Our target is a polymer-forming cytoskeletal protein from Desulfovibrionaceae, or possibly one domain of it. The site lies toward its C-terminal end, where strands joined by a short loop offer backbone for pairing, along with a mix of hydrophobic side chains and glutamates.

The target sequence: MARDEINAFLGAGTNYHGKLHFQGAVRIDGNFQGEVVSEGTLVIGQDAVVDGQVKVGQLVLSGRIKGEVEAKNKVVLHKTANLQGNIRTPVLVVEEGAVLEGELVMGSLDTVASVKPQKDSDQS

We start from this 66-residue minibinder: DEEVEEVVEGIVFRKNGSFELNAAAMKRIMERGEREGERRMKRIIARWMKRRGKYRLKFKFKFKSQ

Predicted complex (target, then binder):
Amino acid sequence: MARDEINAFLGAGTNYHGKLHFQGAVRIDGNFQGEVVSEGTLVIGQDAVVDGQVKVGQLVLSGRIKGEVEAKNKVVLHKTANLQGNIRTPVLVVEEGAVLEGELVMGSLDTVASVKPQKDSDQS
Amino acid sequence: DEEVEEVVEGIVFRKNGSFELNAAAMKRIMERGEREGERRMKRIIARWMKRRGKYRLKFKFKFKSQ
């Protein structure tokens, strides 16, 4: 078991809908729909499916995410990872085989109505 | 963690077959536009994969400038 830092574990075959808040590290091997919020590390196992929003310090993905990911420090996509949606992170590590489809932002993610046609500060 | 094999324009390639992108490297690569930056980055990554005997990268993404 490579979970010597894992504080909690949502095992394979589980189905969860809701909002998960945690400190430290959590591993999900089941199905999750909703929002995950932490300053810590979320580990998503190879057979896990997460649908919704993930706002964490670090994400380590081997399974599938559909939705939005914001990682304060780092996202790691292992070879079996499949991420569909938007990612905002300062650091992205990708293993050969990983799939990312969507938008990658390594700065500010502008998800509101985008009333500004150009956001790159222009000359301001 | 994994030993670094090569750094090309700020993209870190490791001996375990992974690569790393960071905000500074992305900003620099994208200075001449999102389409050209994406094409250049894909070319750099593809060249790395070819030298390791790997044939394909299943990675699709789109960048947004700040």

All the structures and binding outcomes here come from computer prediction, and none from experiment.

At the outset, the binder's third strand pairs with target L92 and V94, its fourth strand pairs along target L100 to L104, and its first helix rests on target M106. We compare each variant with the parent sequence, meaning the best design so far.

## Variant 1

We begin with F59M, which comes out ahead in the prediction. In the binder's fourth strand, phenylalanine only grazes target V94, A98 and L100, whereas methionine settles against L100 and L104. A flexible chain probably fits between these leucines better than a rigid ring. Binder F61 leaves target L100, while binder G17 gains a backbone hydrogen bond to target E96. M59 joins the parent sequence.

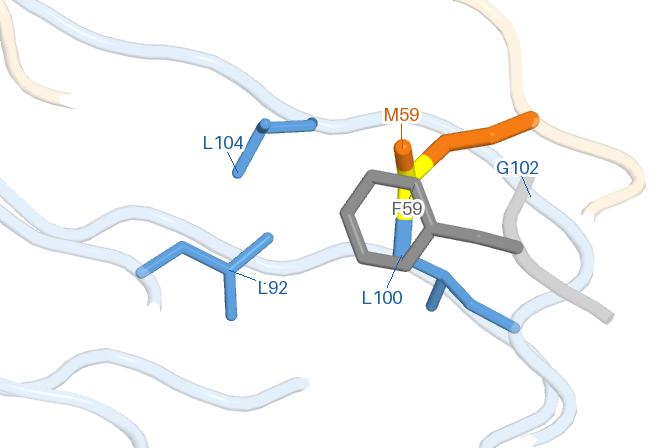
F59M near target L92, L100, G102 and L104, with the old side chain gray, the new one orange and target residues blue. Only one of the repeated predictions is pictured each time, with dashes for its possible hydrogen bonds; the text counts only contacts that most of the models share.

## Variant 2

With L57M+K62E, both in the fourth strand, computed binding goes down sharply. Position 57 trades a light touch on target L100 for packing on V94. Binder K62 forms a salt bridge with target E103, so glutamate there puts two negative charges together, and its backbone bonds slip from target L104 and M106 to G102 and L104. Repulsion is a plausible cause, though either swap could contribute. We keep neither.

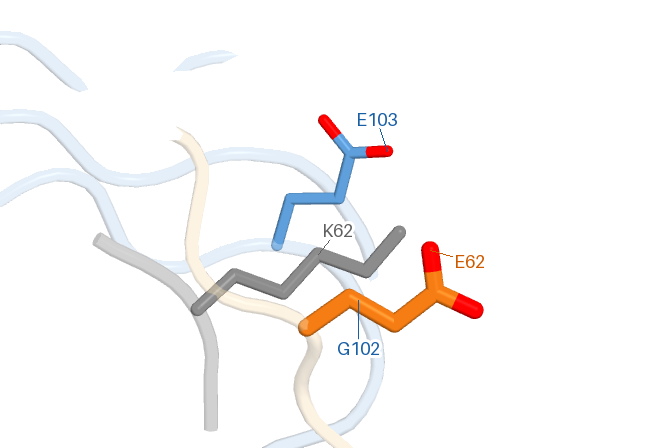
K62E beside target G102 and E103.

## Variant 3

F63W+K64R is predicted to boost binding. Near the end of the fourth strand, the larger tryptophan ring keeps phenylalanine's contact with target M106 and extends to G107. Arginine, like lysine, lies against target V105 and bonds to the M106 backbone, although it comes near the positive target R88. The broader packing may explain the gain, but we cannot separate the swaps. Both carry forward.

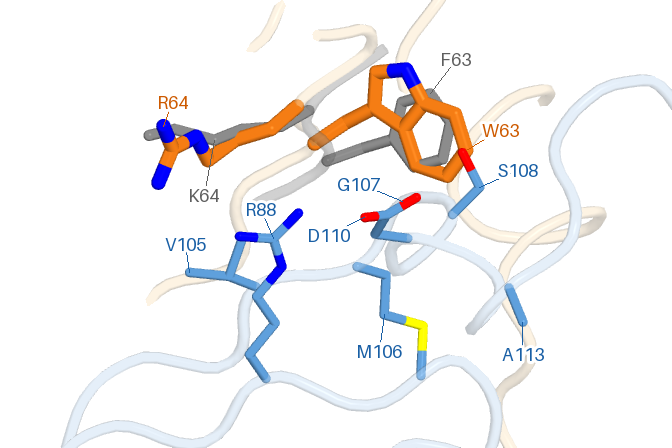
F63W+K64R among target R88, V105, M106, G107 and S108.

## Variant 4

Next is F19E+L21I, in the third strand, and it falls far behind in the prediction. In the parent sequence, F19 covers target V94 and bonds to its backbone, while L21 pairs with target L92 and touches M106. The variant has no reliable pose from which to read contacts. A charge against valine looks costly, but this pair alone cannot assign blame. Both are dropped.

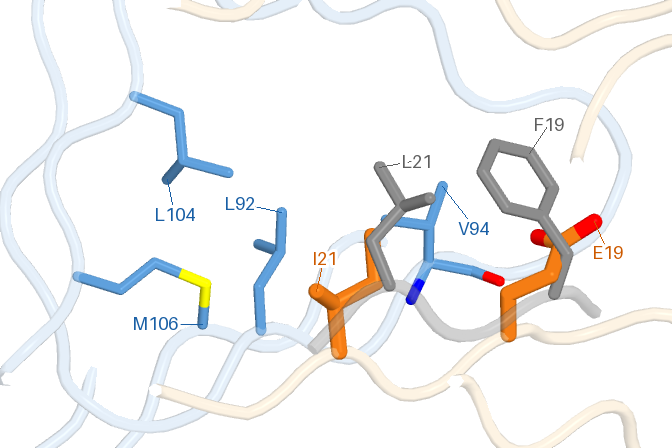
F19E+L21I with target L92, V94, L104 and M106.

## Variant 5

N22T+L57M is much inferior by the score. Position 22, in the third strand, only skims target P90, V91 and M106 with either side chain. Position 57 leaves target L100 for V94 and E96, the binder shifts, and its Y55 loses those same residues. Methionine may be displacing that tyrosine. The parent sequence stands.

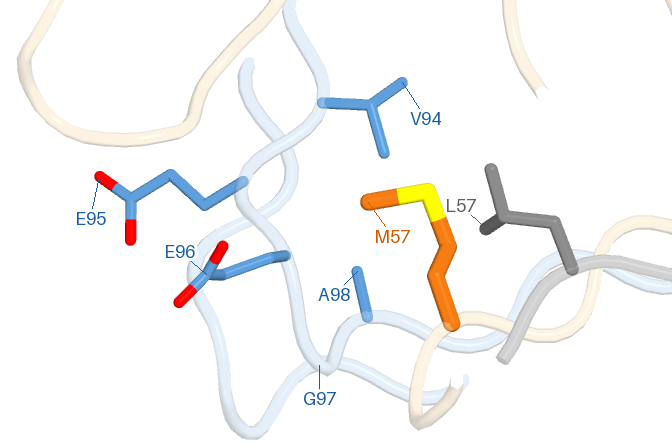
L57M by the target stretch from V94 to A98.

## Variant 6

L57Y is predicted to diminish binding. Leucine rests on target L100, but tyrosine finds no lasting contact. The binder moves, its Y55 comes off target V94, and its K58 loses a backbone bond to target G102. The ring may be too bulky for this spot, so we keep leucine.

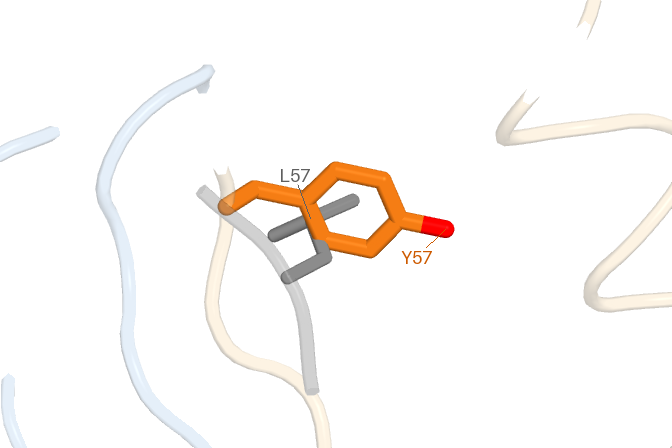
L57Y, with no target residue close enough to draw.

## Variant 7

For K60P+R64Q, computed binding drops steeply. Binder K60 makes backbone bonds to target G102 and L104; proline, lacking an amide hydrogen, loses them and merely touches E101. Glutamine at 64 gives up target V105 and the M106 backbone for a hydrogen bond to E103, and the pose shifts. Broken strand pairing is the likely problem, though proline is not tested alone. Neither swap stays.

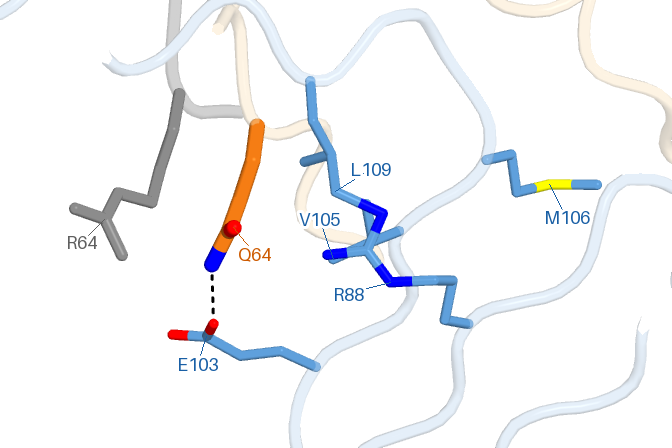
R64Q amid target R88, E103, V105, M106 and L109.

## Variant 8

L57M on its own comes out behind in the prediction. Again position 57 moves from target L100 to V94 and E96, and binder Y55 loses V94. Binder K60 now bonds to target L100 and binder K62 to target G102, suggesting that the strand has slid. The loss is smaller than with N22T+L57M, so N22T probably adds a cost that its faint contacts don't explain. Leucine remains.

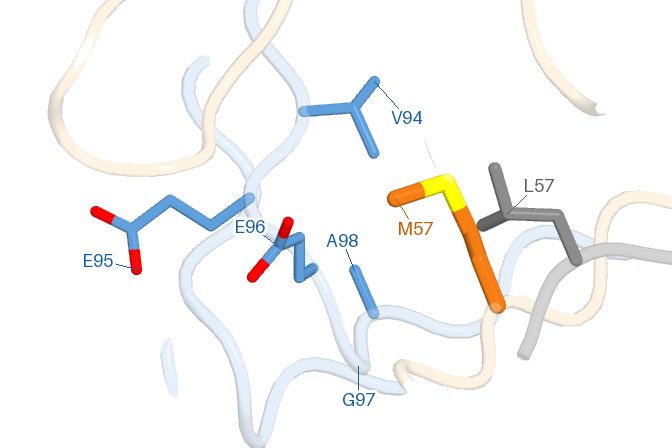
L57M alongside target V94, E95, E96, G97 and A98.

## Variant 9

F19A is predicted to diminish binding greatly. The phenylalanine ring that covers target V94 shrinks to a methyl group, and no trustworthy pose emerges. Alanine can still make backbone bonds and carries no charge, so the missing hydrophobic bulk seems to matter. We retain F19.

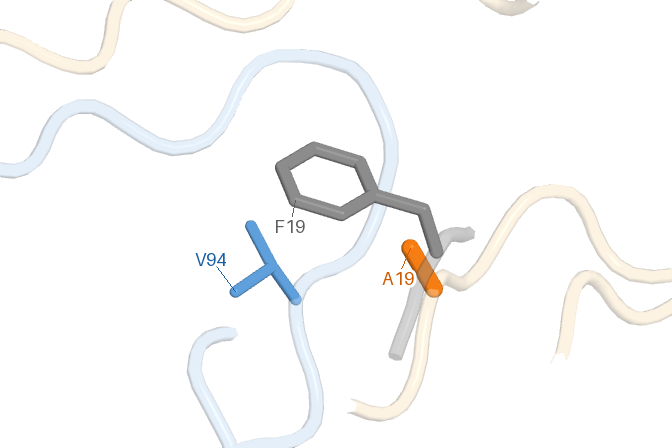
F19A and target V94.

## Variant 10

K62N proves far inferior by the score. In the parent sequence, lysine lies on target V105 and pairs with the L104 and M106 backbone. Asparagine loses that packing and pairs with G102 and L104, while binder L57 comes off target L100. We see the same slip as with glutamate, now without a negative charge, so repulsion is unlikely to be the whole story. Lysine stays.

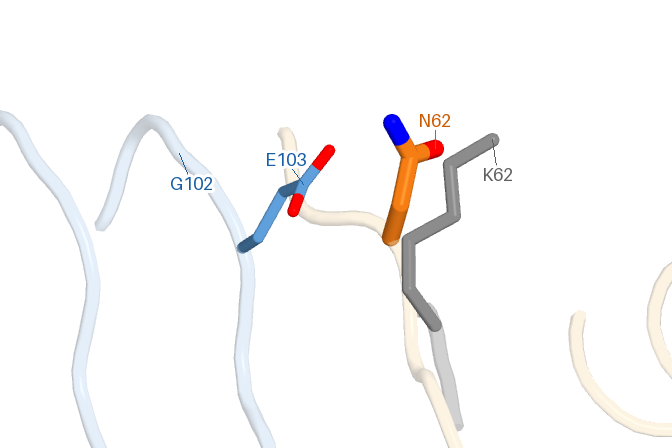
K62N next to target G102 and E103.

## Variant 11

With L21I alone, computed binding goes up substantially. Isoleucine preserves the backbone bond to target L92 and the contact with M106, and also reaches L104. Its branched shape suits a strand and may fill this hydrophobic patch more snugly. Binder A23 gains target M106 and D110, and binder K62 turns from target V105 to E103. This points to F19E as the trouble in the earlier pair. I21 enters the parent sequence.

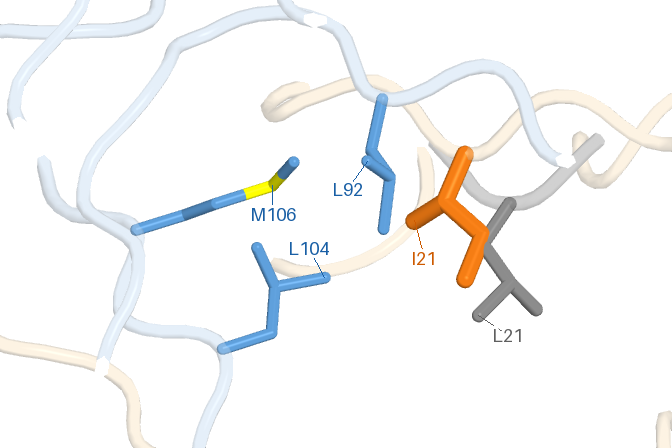
L21I with target L92, L104 and M106.

## Variant 12

A24N leaves the prediction about level. In the binder's first helix, alanine hardly reaches target T111, while the longer asparagine rests against it. This peripheral contact apparently adds little, and we stay with alanine.

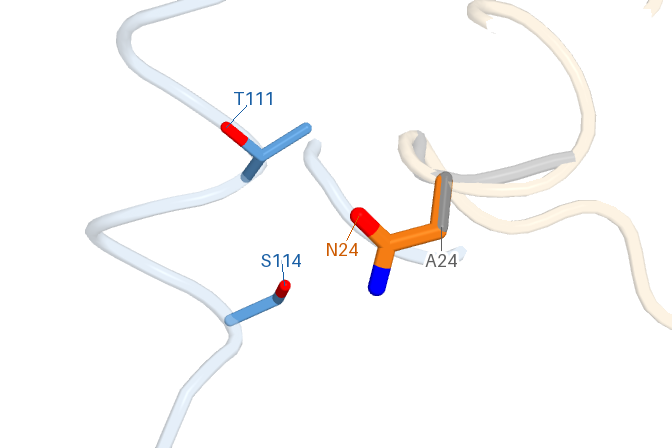
A24N near target T111 and S114.

## Variant 13

W63R sends computed binding far down. Tryptophan spreads over target M106, G107 and S108, whereas arginine holds no consistent contact. The pose shifts, binder R64 loses its backbone bond to target M106, and binder I21 leaves target L104. A flexible, charged chain seems a poor substitute for a broad ring here. W63 is kept.

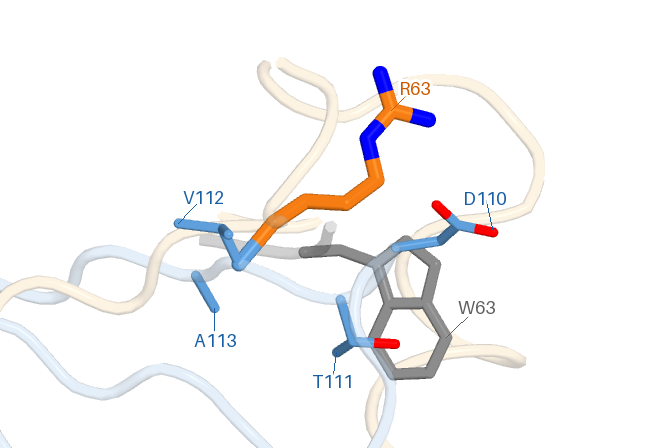
W63R by target D110, T111, V112 and A113.

## Variant 14

R56Q+F61Y lands well behind in the prediction. Both sit in the fourth strand. Arginine lies on target V99, which glutamine does not hold, and the ring at 61 moves from target L104 to L100. As the binder shifts, its I21 and M26 also lose L104. A hydroxyl may be unwelcome in that hydrophobic cluster, but the lost arginine could matter too. We discard both.

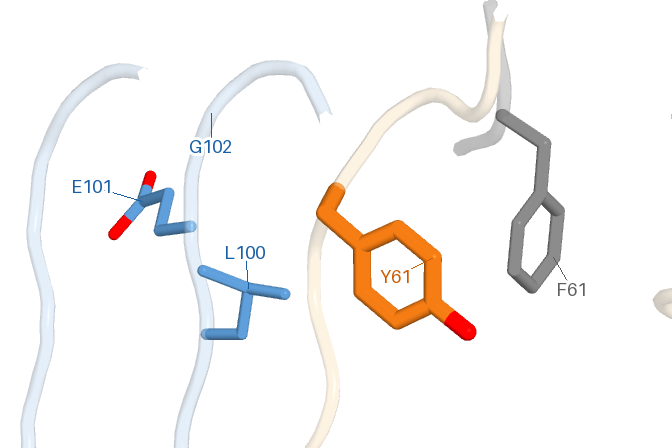
F61Y beside target L100, E101 and G102.

## Variant 15

By the score, K62W+S65H is markedly inferior. Tryptophan keeps lysine's backbone bonds and its packing on target E103, adding a hydrogen bond there and contact with V105. In the binder's tail, histidine loses serine's slight touch on target S108. Binder R64 loses its bond to that residue, and binder A23 leaves target D110. Those losses or the missing positive charge might matter, but the contacts don't explain so large a drop. Neither swap is adopted.

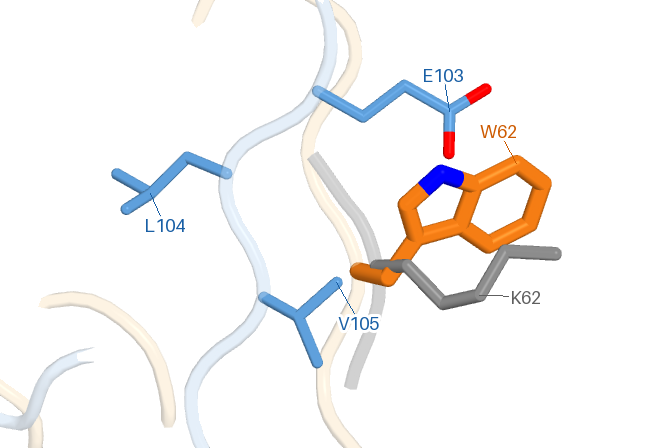
K62W against target E103, L104 and V105.

## Variant 16

K54R makes essentially no difference to predicted binding. In the loop before the binder's fourth strand, lysine rests on target E96, while arginine only brushes E96 and G97. Both are positive, which may be enough near this acidic residue. The parent sequence is unchanged.

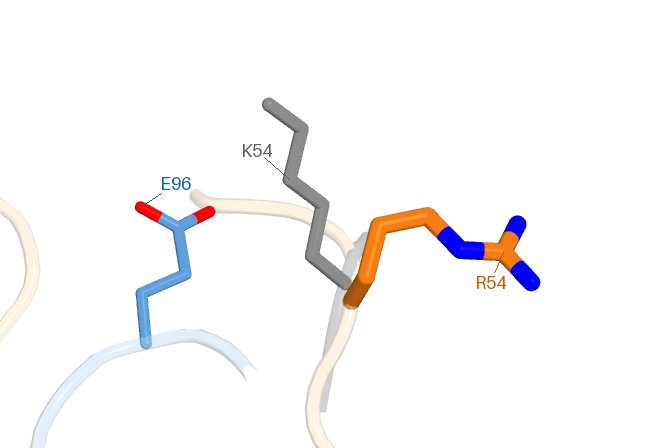
K54R near target E96.

## Variant 17

F19S is predicted to diminish binding severely. Serine keeps the backbone bond to target V94 but loses phenylalanine's packing on it. Farther away, binder A23 and R64 lose target D110 and S108, respectively. As with alanine, the inference is that this position needs hydrophobic bulk as well as strand pairing. F19 stays.

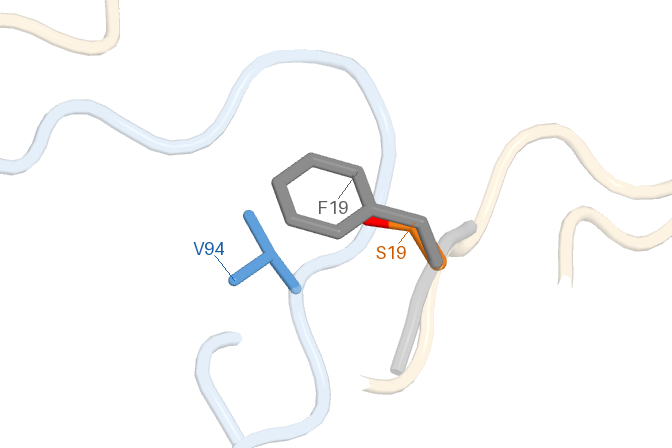
F19S and target V94.

## The design and its target

The best design carries L21I+F59M+F63W+K64R. It comes out far ahead of the start in the prediction, with a confidently modelled interface.

Its sequence: DEEVEEVVEGIVFRKNGSFEINAAAMKRIMERGEREGERRMKRIIARWMKRRGKYRLKMKFKWRSQ

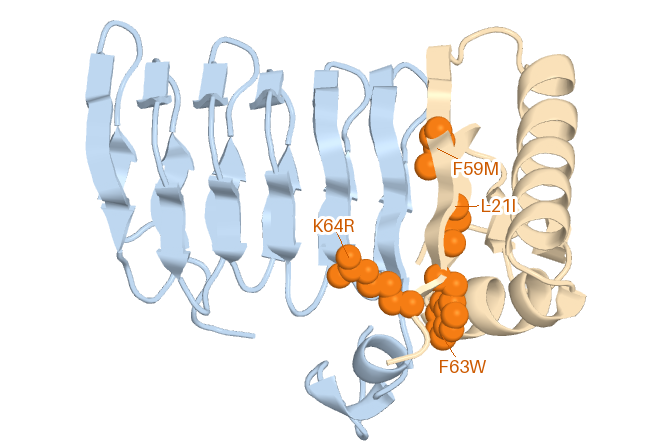
The whole final complex, with the target pale blue, the binder pale orange and side chains that differ from the start as orange spheres.

So what does this target want? The predictions favor two paired binder strands: positions 19 and 21 along target V94 and L92, and positions 58, 60, 62 and 64 along target L100 to S108.

They also favor well-fitted hydrophobic side chains. On the binder, that means phenylalanine at 19 over target V94, isoleucine at 21 against L104 and M106, leucine at 57 and methionine at 59 on L100, and tryptophan at 63 over M106 to S108. Binder F61 on target L104 is worth keeping, though it is never changed alone. At binder 62, long, positive lysine beside target E103 is preferred, while the swaps at 24 and 54 matter little.

The predictions argue against small or charged residues at binder 19, methionine or tyrosine at 57, asparagine at 62 and arginine at 63. On evidence from paired swaps, they also discourage proline at 60 and glutamate or tryptophan at 62. Above all, they favor packing that preserves the strand pairing, since variants that slide the fourth strand back toward target L100 fare worse even when they pick up new contacts.